# Side-chain replacements in a minibinder against a response regulator receiver domain

The target is a response regulator receiver domain-containing protein from Alphaproteobacteria.

Target sequence: MSVILVVEDDAFIRQAALWMIEDLGHDALFAEDLAGALSHLNATAPIDALFVDIRLAKLAFGGYDVANQAVGIRPGLRILYTSGSPITAAMIDMFVDDGQFLQKPYSLEQLGVSVGRLLQ

Starting binder sequence: DNSIFSSSFSKEFKDLWVPLFIAITLYKQNGGDPDLLEEVTDLIVKLIKAVPDSDQKEIILEMIKEALQ

Predicted structure:
């Protein structure tokens, strides 16, 4: 059982991620933007991983900013990026060290594999 | 948005949400394919029929509309 902070501005997708994370046996925290993410990250509750959409609030690189600040606050935080776009070398260059990727759309099974790998 | 999900939604409603997420995403990735649109529409109808409150139906329809943009 782990705590995953989900950062996603689309309410529909965010709710799908909540239910899938709960079905996998984990707890979820949610934010829709950088400010909400920082509120959780600066609190005292444990957070084991960040699951962050690269495009946030119409910002093409918003998820990279969230991830970079998150690891600054919590060194060793594990990062899973998600996007509707396929992964590219340019995207990987912007990932935090050991950052992982899951392309949308994803099933419960695909998310389970990615989260399992992330939390190892 | 999260306040509408603190109420007692059925398992049927929850079980339709993830397939609808997948269907909407594929529809947008495939340039609005008419066969995928038919699947999205069928799932929306099933999902909304599982919602008992008309105010909640309107909120959920607005969320879906935003996701389709």
């Amino acid at each position: 059982m782990s705590v995953i902070l989900v950062v996603e501005d689309d309410a529909f997708i965010r709710q799908a991620a909540l239910w899938m994370i709960e079905d996998l046996g984990h707890d979820a925290l949610f934010a829709e933007d950088l400010a909400g993410a920082l509120s959780h990250l600066n609190a005292t509750a444990p957070i084991d991983a960040l699951f962050v959409d690269i495009r946030l609030a119409k910002l093409a690189f918003g998820g990279y900013d969230v991830a970079n600040q998150a690891v600054g606050i919590r060194p060793g935080l594990r990062i899973l990026y998600t996007s509707g776009s396929p992964i590219t070398a340019a995207m990987i260059d912007m990932f935090v060290d050991d950052g992982q990727f899951l392309q949308k759309p994803y099933s419960l099974e695909q998310l389970g594999v990615s989260v399992g790998r992330l939390l190892q | 948005d999260n306040s509408i999900f603190s109420s007692s939604f059925s398992k049927e409603f929850k079980d339709l949400w993830v397939p609808l997420f997948i269907a909407i995403t594929l529809y947008k990735q495939n340039g609005g394919d008419p066969d995928l649109l038919e699947e999205v529409t069928d799932l929306i109808v099933k999902l909304i029929k599982a919602v008992p409150d008309s105010d909640q139906k309107e909120i959920i329809l607005e969320m879906i509309k935003e996701a389709l943009q």

All structures here are predicted, and every binding outcome is computed from them rather than measured.

## Design 1: W17F, Q29N and M63Y

In binder helix 2, Trp17 hydrogen-bonds to the backbone of target Phe12 and lies against Phe12, Gln15, Ala16 and Trp19, while Gln29 bonds to the backbone of target Gly84 and Lys104. Met63, in helix 4, touches target Ala11. Replacing all three is predicted to weaken binding. No reliable bound arrangement emerges, and the loss cannot be assigned to any one replacement.

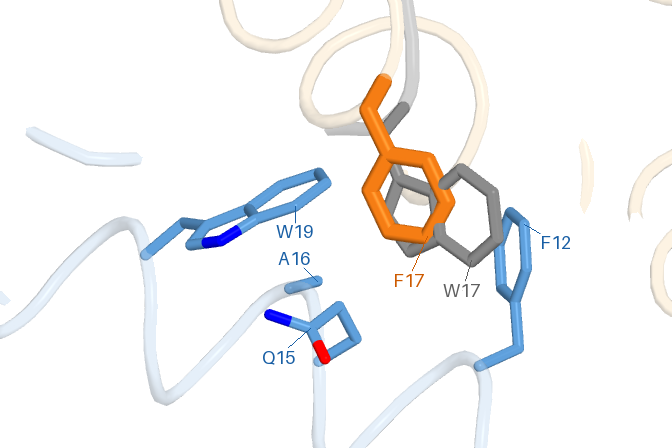
W17F, with the old side chain gray, the new one orange, and target Phe12, Gln15, Ala16 and Trp19 blue. The close-ups each come from a single predicted structure, whose polar contacts are dashed; some don't hold up in repeat predictions, and the text doesn't count them.

## Design 2: N2H

Asn2, in binder helix 1, only grazes target Arg14 and Gln15. Histidine here is predicted to be neutral. It makes no lasting contact, which suggests a peripheral position, and the starting design remains the running best.

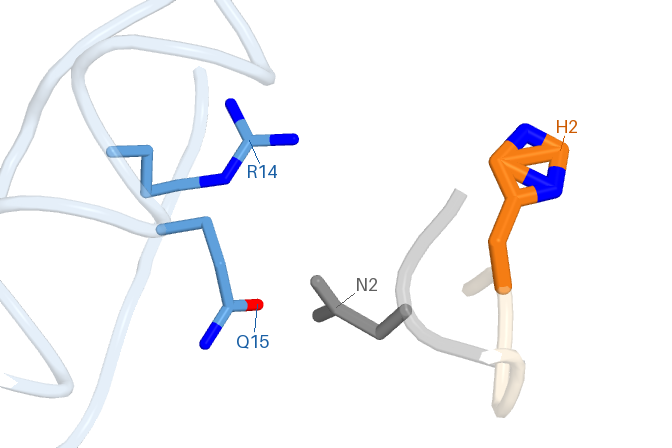
N2H near target Arg14 and Gln15.

## Design 3: I22Y, L26W and I64M

Binder Ile22 and Leu26, in helix 2, rest on target Pro105, with Ile22 also reaching Ser107. Ile64, in helix 4, meets target Phe12. The triple replacement ranks lower. Its placement on the target is uncertain; two aromatic rings may crowd the Pro105 loop, though their effects cannot be separated from that of I64M.

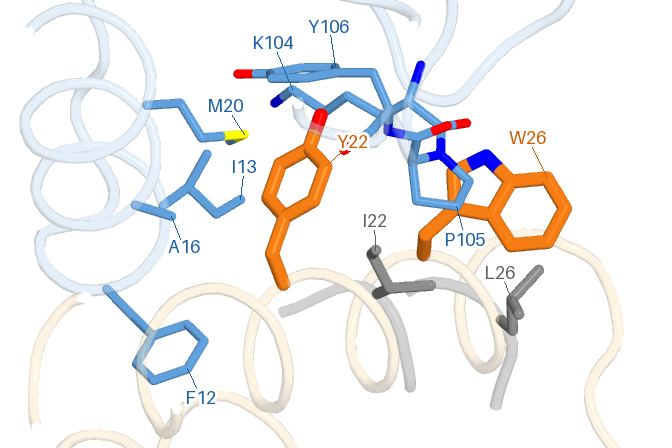
I22Y and L26W overlaid on the earlier pose, with target residues including Lys104, Pro105 and Tyr106.

## Design 4: N2Q

This replacement lengthens binder Asn2, at the fringe of target Arg14 and Gln15, by one methylene. The ranking is essentially unchanged. Like histidine, glutamine finds no steady partner, and it is not kept.

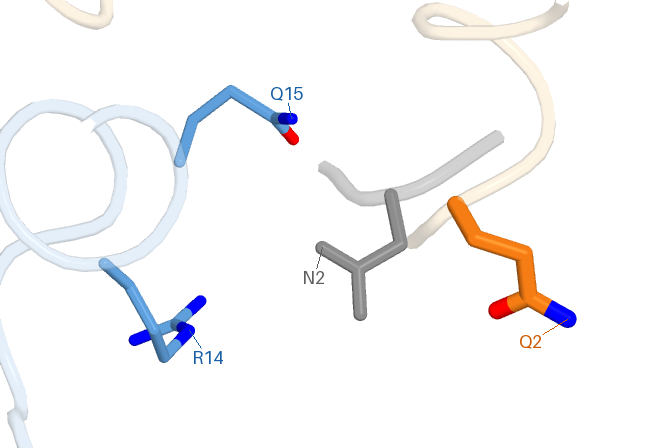
N2Q beside target Arg14 and Gln15.

## Design 5: D1E, I22W and I64V

The binder's terminal Asp1 forms a salt bridge with target Arg14, its Ile22 contacts target Pro105 and Ser107, and its Ile64 contacts target Phe12. The calculation disfavors this combination. It yields no dependable complex, so added bulk at 22, reduced bulk at 64 and the longer acid all remain possible causes.

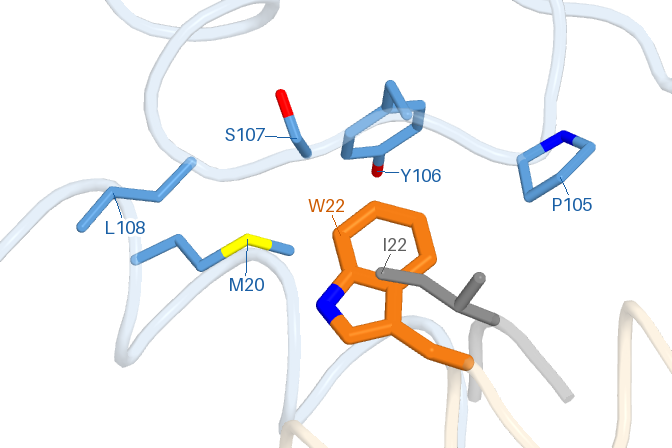
I22W with target Met20, Pro105, Tyr106, Ser107 and Leu108.

## Design 6: I22W

Here binder Ile22, against target Pro105 and Ser107, is replaced alone. Tryptophan is predicted to be deleterious, and the binder has no well-defined position. This replacement could therefore suffice to explain design 5. A large ring probably fits poorly against this target loop, consistent with the tyrosine in design 3.

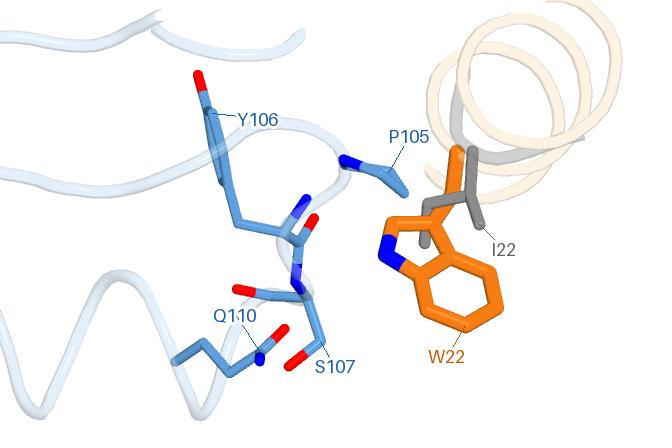
I22W with target Pro105, Tyr106, Ser107 and Gln110.

## Design 7: F21N

Phe21, in binder helix 2, spans the target's helical Phe12, Ile13, Ala16 and Met20 and its loop residues Pro105 and Tyr106. Asparagine is predicted to weaken binding. No trustworthy arrangement results, presumably because a small polar amide cannot fill this largely hydrophobic site.

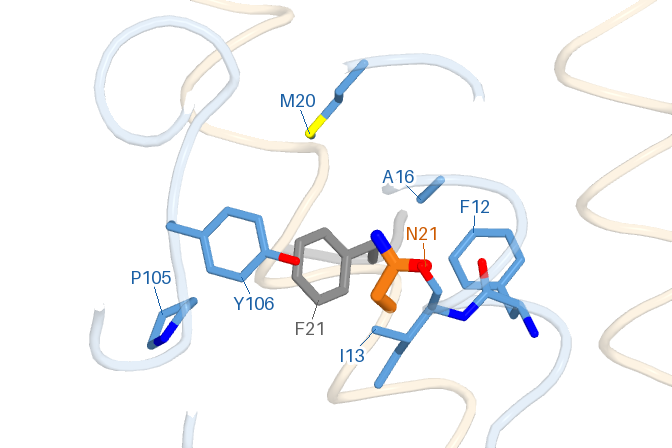
F21N amid target Phe12, Ile13, Ala16, Met20, Pro105 and Tyr106.

## Design 8: A67L

The methyl group of Ala67, in binder helix 4, sits against target Phe12. With leucine the design ranks lower, leaving the starting sequence as the running best. The new contacts cannot be established, but there may be too little room for a branched side chain.

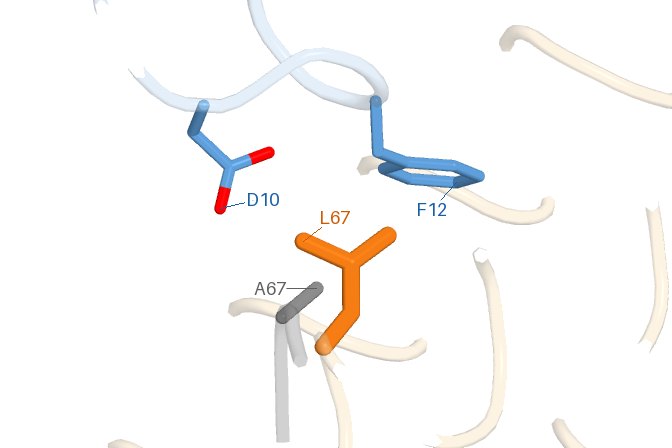
A67L near target Asp10 and Phe12.

## Design 9: A23E

Ala23 lies in binder helix 2 and has no persistent contact with the target. Glutamate is strongly favored by the calculation, and this design becomes the running best. Glu23 has no steady target partner either, so contacts do not explain the gain. An effect on the binder's own fold or charge is possible.

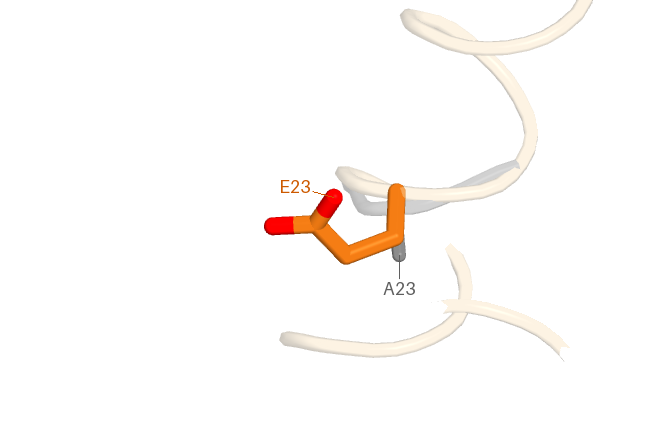
A23E, with no target residue close enough to be drawn.

## Design 10: T25V

In helix 2 of the binder, now carrying A23E, Thr25 leans on target Lys104 and Pro105. Valine, which exchanges its hydroxyl for a methyl, is predicted to weaken binding greatly. The complex is too uncertain to show why so modest a change costs so much.

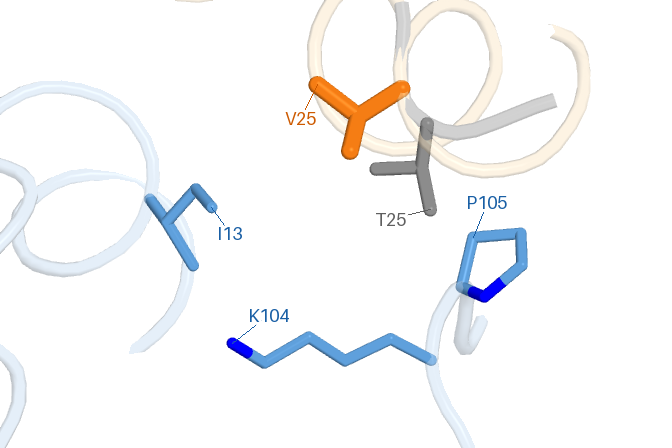
T25V overlaid on the earlier pose, with target Ile13, Lys104 and Pro105.

## Design 11: D1E

In the running best, binder Asp1 merely brushes target Phe30 and no longer pairs with Arg14. The replacement is predicted to be neutral and is not carried forward. Glu1 settles against Phe30, but a contact at the chain's end apparently adds little.

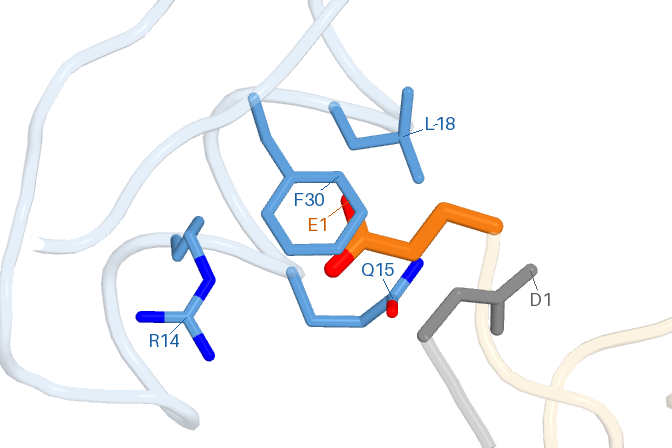
D1E with target Arg14, Gln15, Leu18 and Phe30.

## Design 12: W17Y

Binder Trp17 hydrogen-bonds to the backbone of target Phe12 and covers the helix from Phe12 to Trp19. The tyrosine design ranks far lower. It cannot be placed reliably on the target, suggesting that a phenol is a poor substitute for the broader indole.

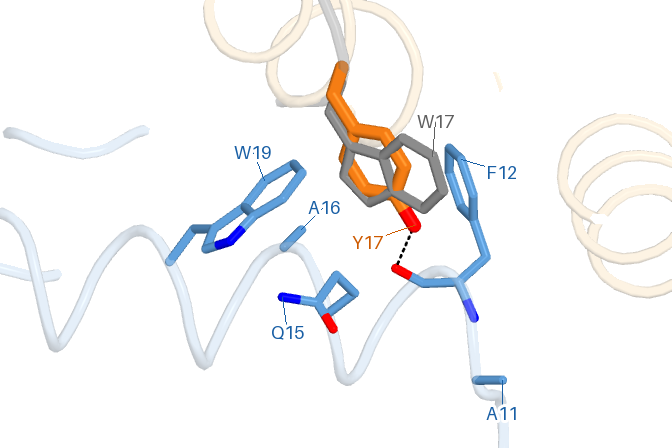
W17Y with target Ala11, Phe12, Gln15, Ala16 and Trp19.

## Design 13: D1W, F21L and A67Y

Binder Asp1 skims target Phe30, Phe21 fills the site between the target's Phe12 helix and Pro105 loop, and Ala67 touches target Phe12. Together the replacements are predicted to be highly deleterious, with no credible bound geometry. Losing the ring at 21 and enlarging 67 are plausible causes, given designs 7 and 8, but neither is isolated.

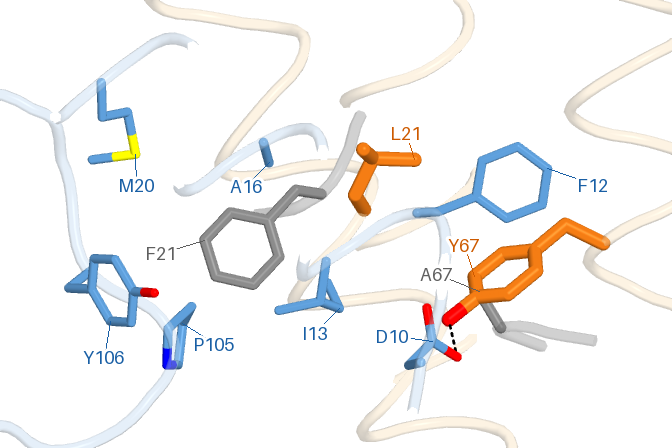
F21L and A67Y with target residues including Asp10, Phe12, Met20 and Pro105.

## Design 14: G32Y, S54P and A67S

Neither Gly32, in a binder loop, nor Ser54, in helix 4, steadily contacts the target, while Ala67 rests on target Phe12. The combination is predicted to strengthen binding greatly, and all three join A23E in the running best.

Ser67 hydrogen-bonds to target Asp10, and binder Phe21 gains contact with target Lys104. Tyr32 and Pro54 make no lasting target contact. Serine may suit its site by offering a hydroxyl with little bulk, but the other replacements could act through the binder's conformation, so the credit belongs to the set.

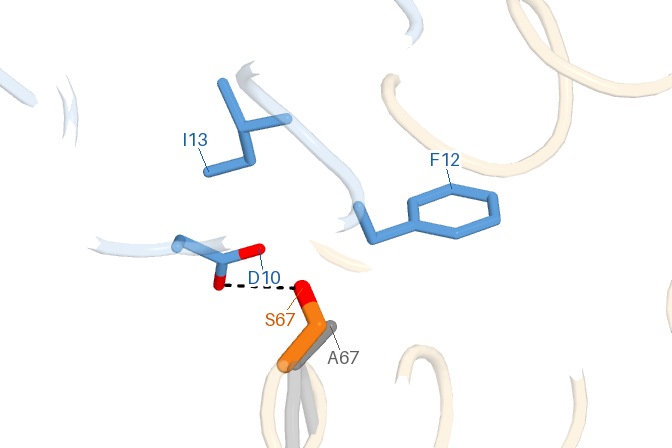
A67S with target Asp10, Phe12 and Ile13.

## Design 15: I4K

Ile4, in binder helix 1, has no regular partner on the target. Lysine is predicted to be beneficial and enters the running best. It too lacks a steady contact, so the interface offers no explanation; a charged side chain may simply suit an exposed position better.

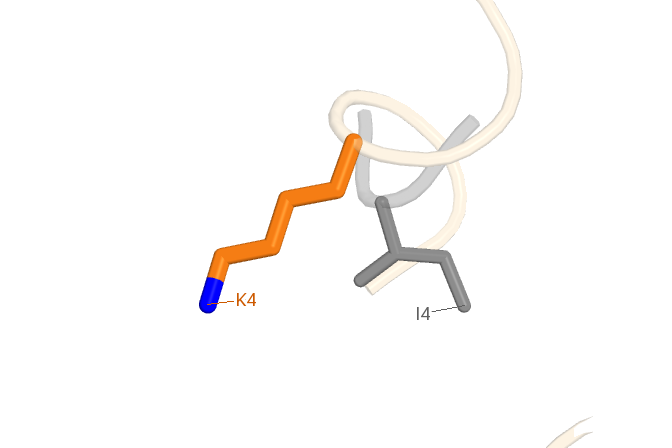
I4K, with no target residue near enough to appear.

## Design 16: W17Y

In the updated running best, binder Trp17 still bonds to the backbone of target Phe12 and touches Phe12, Gln15, Ala16 and Trp19. The calculation again strongly disfavors tyrosine. This time Tyr17 visibly keeps the hydrogen bond and the same neighbors, so the identity of its partners does not explain the loss. The indole's shape and nonpolar area may matter more.

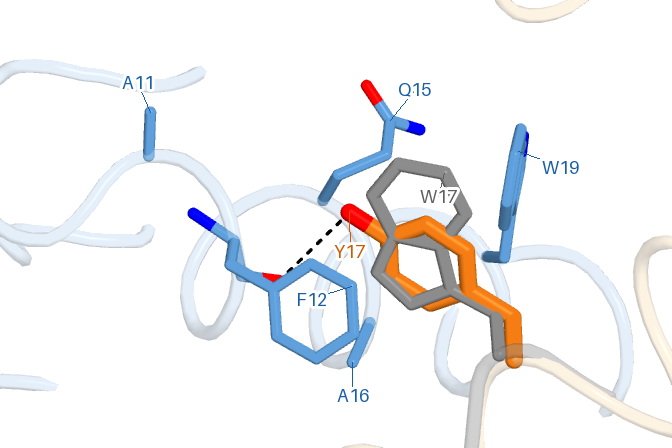
W17Y against target Ala11, Phe12, Gln15, Ala16 and Trp19.

## Design 17: W17L

The same binder Trp17, lying along the target's Phe12 helix, now becomes aliphatic. This design ranks lower, and tryptophan stays.

Leu17 touches target Phe12, Ala16 and Trp19 but loses Gln15 and the hydrogen bond. Binder Lys14, Phe21 and Ile22 lose contact with target Trp19, Phe12 and Tyr106, respectively. Binder Lys28 gains a salt bridge to target Asp10, and Met63 reaches target Gln15. The interface seems to shift around the smaller residue without recovering the indole's fit.

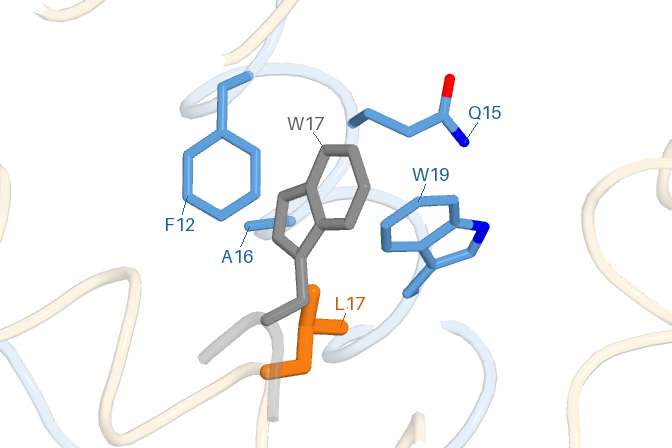
W17L with target Phe12, Gln15, Ala16 and Trp19.

## Design 18: T25V

Binder Thr25 still lies against target Lys104 and Pro105. In this background valine is predicted to be neutral, and the running best keeps threonine. Val25 preserves both contacts, so the hydroxyl appears dispensable here. The contrast with design 10 suggests that the replacements adopted since then make the binder more tolerant.

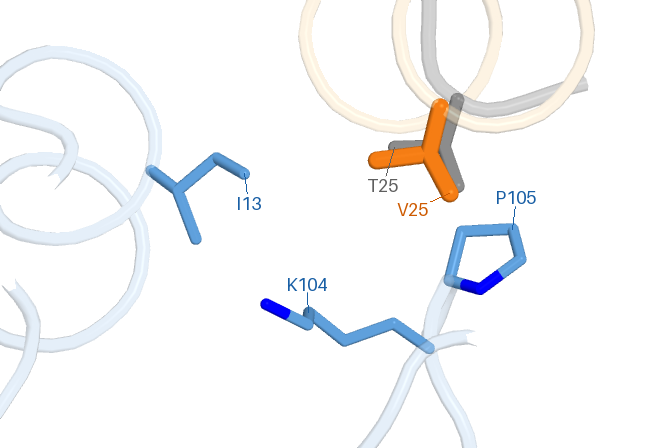
T25V with target Ile13, Lys104 and Pro105.

## The resulting binder: I4K, A23E, G32Y, S54P and A67S

Design 15 is the best overall. It ranks far higher than the start, and its interface is predicted with confidence.

Final binder sequence: DNSKFSSSFSKEFKDLWVPLFIEITLYKQNGYDPDLLEEVTDLIVKLIKAVPDPDQKEIILEMIKESLQ

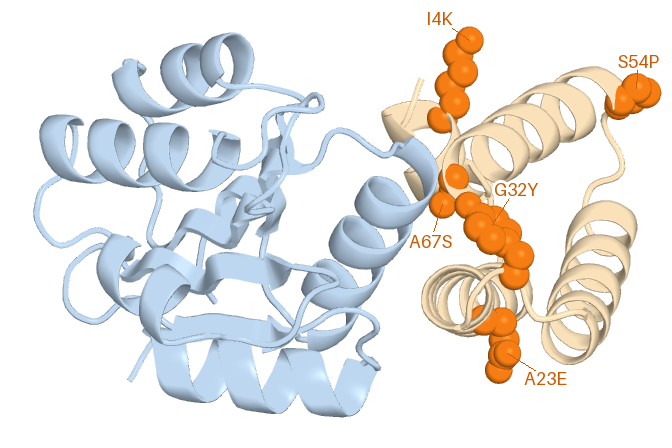
The final complex, with the target pale blue, the binder pale orange and the side chains that differ from the start as orange spheres.

## What this target wants from a binder

The predictions favor a largely hydrophobic helix bridging the target's Phe12 helix and Pro105 loop. Binder helix 2 does this with tryptophan at 17, phenylalanine at 21 and the more compact isoleucine at 22. Its Thr25, Leu26 and Gln29 add packing and backbone hydrogen bonds along the target's loops, with valine tolerated at 25 in only one of two backgrounds.

In the model, binder Leu20, Ile24, Met63 and Ile64 surround target Phe12, while binder Phe5, Phe9, Phe13 and Lys14 gather around target Trp19. Lys14 also pairs with target Glu22. None of these positions is tested singly.

At binder position 67, the predictions favor a small residue, and serine can reach target Asp10. They disfavor smaller side chains at 17, a small polar residue at 21, and added bulk at 22 or 67. The single replacements at 1 and 2 make little difference, whereas charged residues at 4 and 23 are predicted to strengthen binding without steady target contact, so positions outside the interface also deserve attention.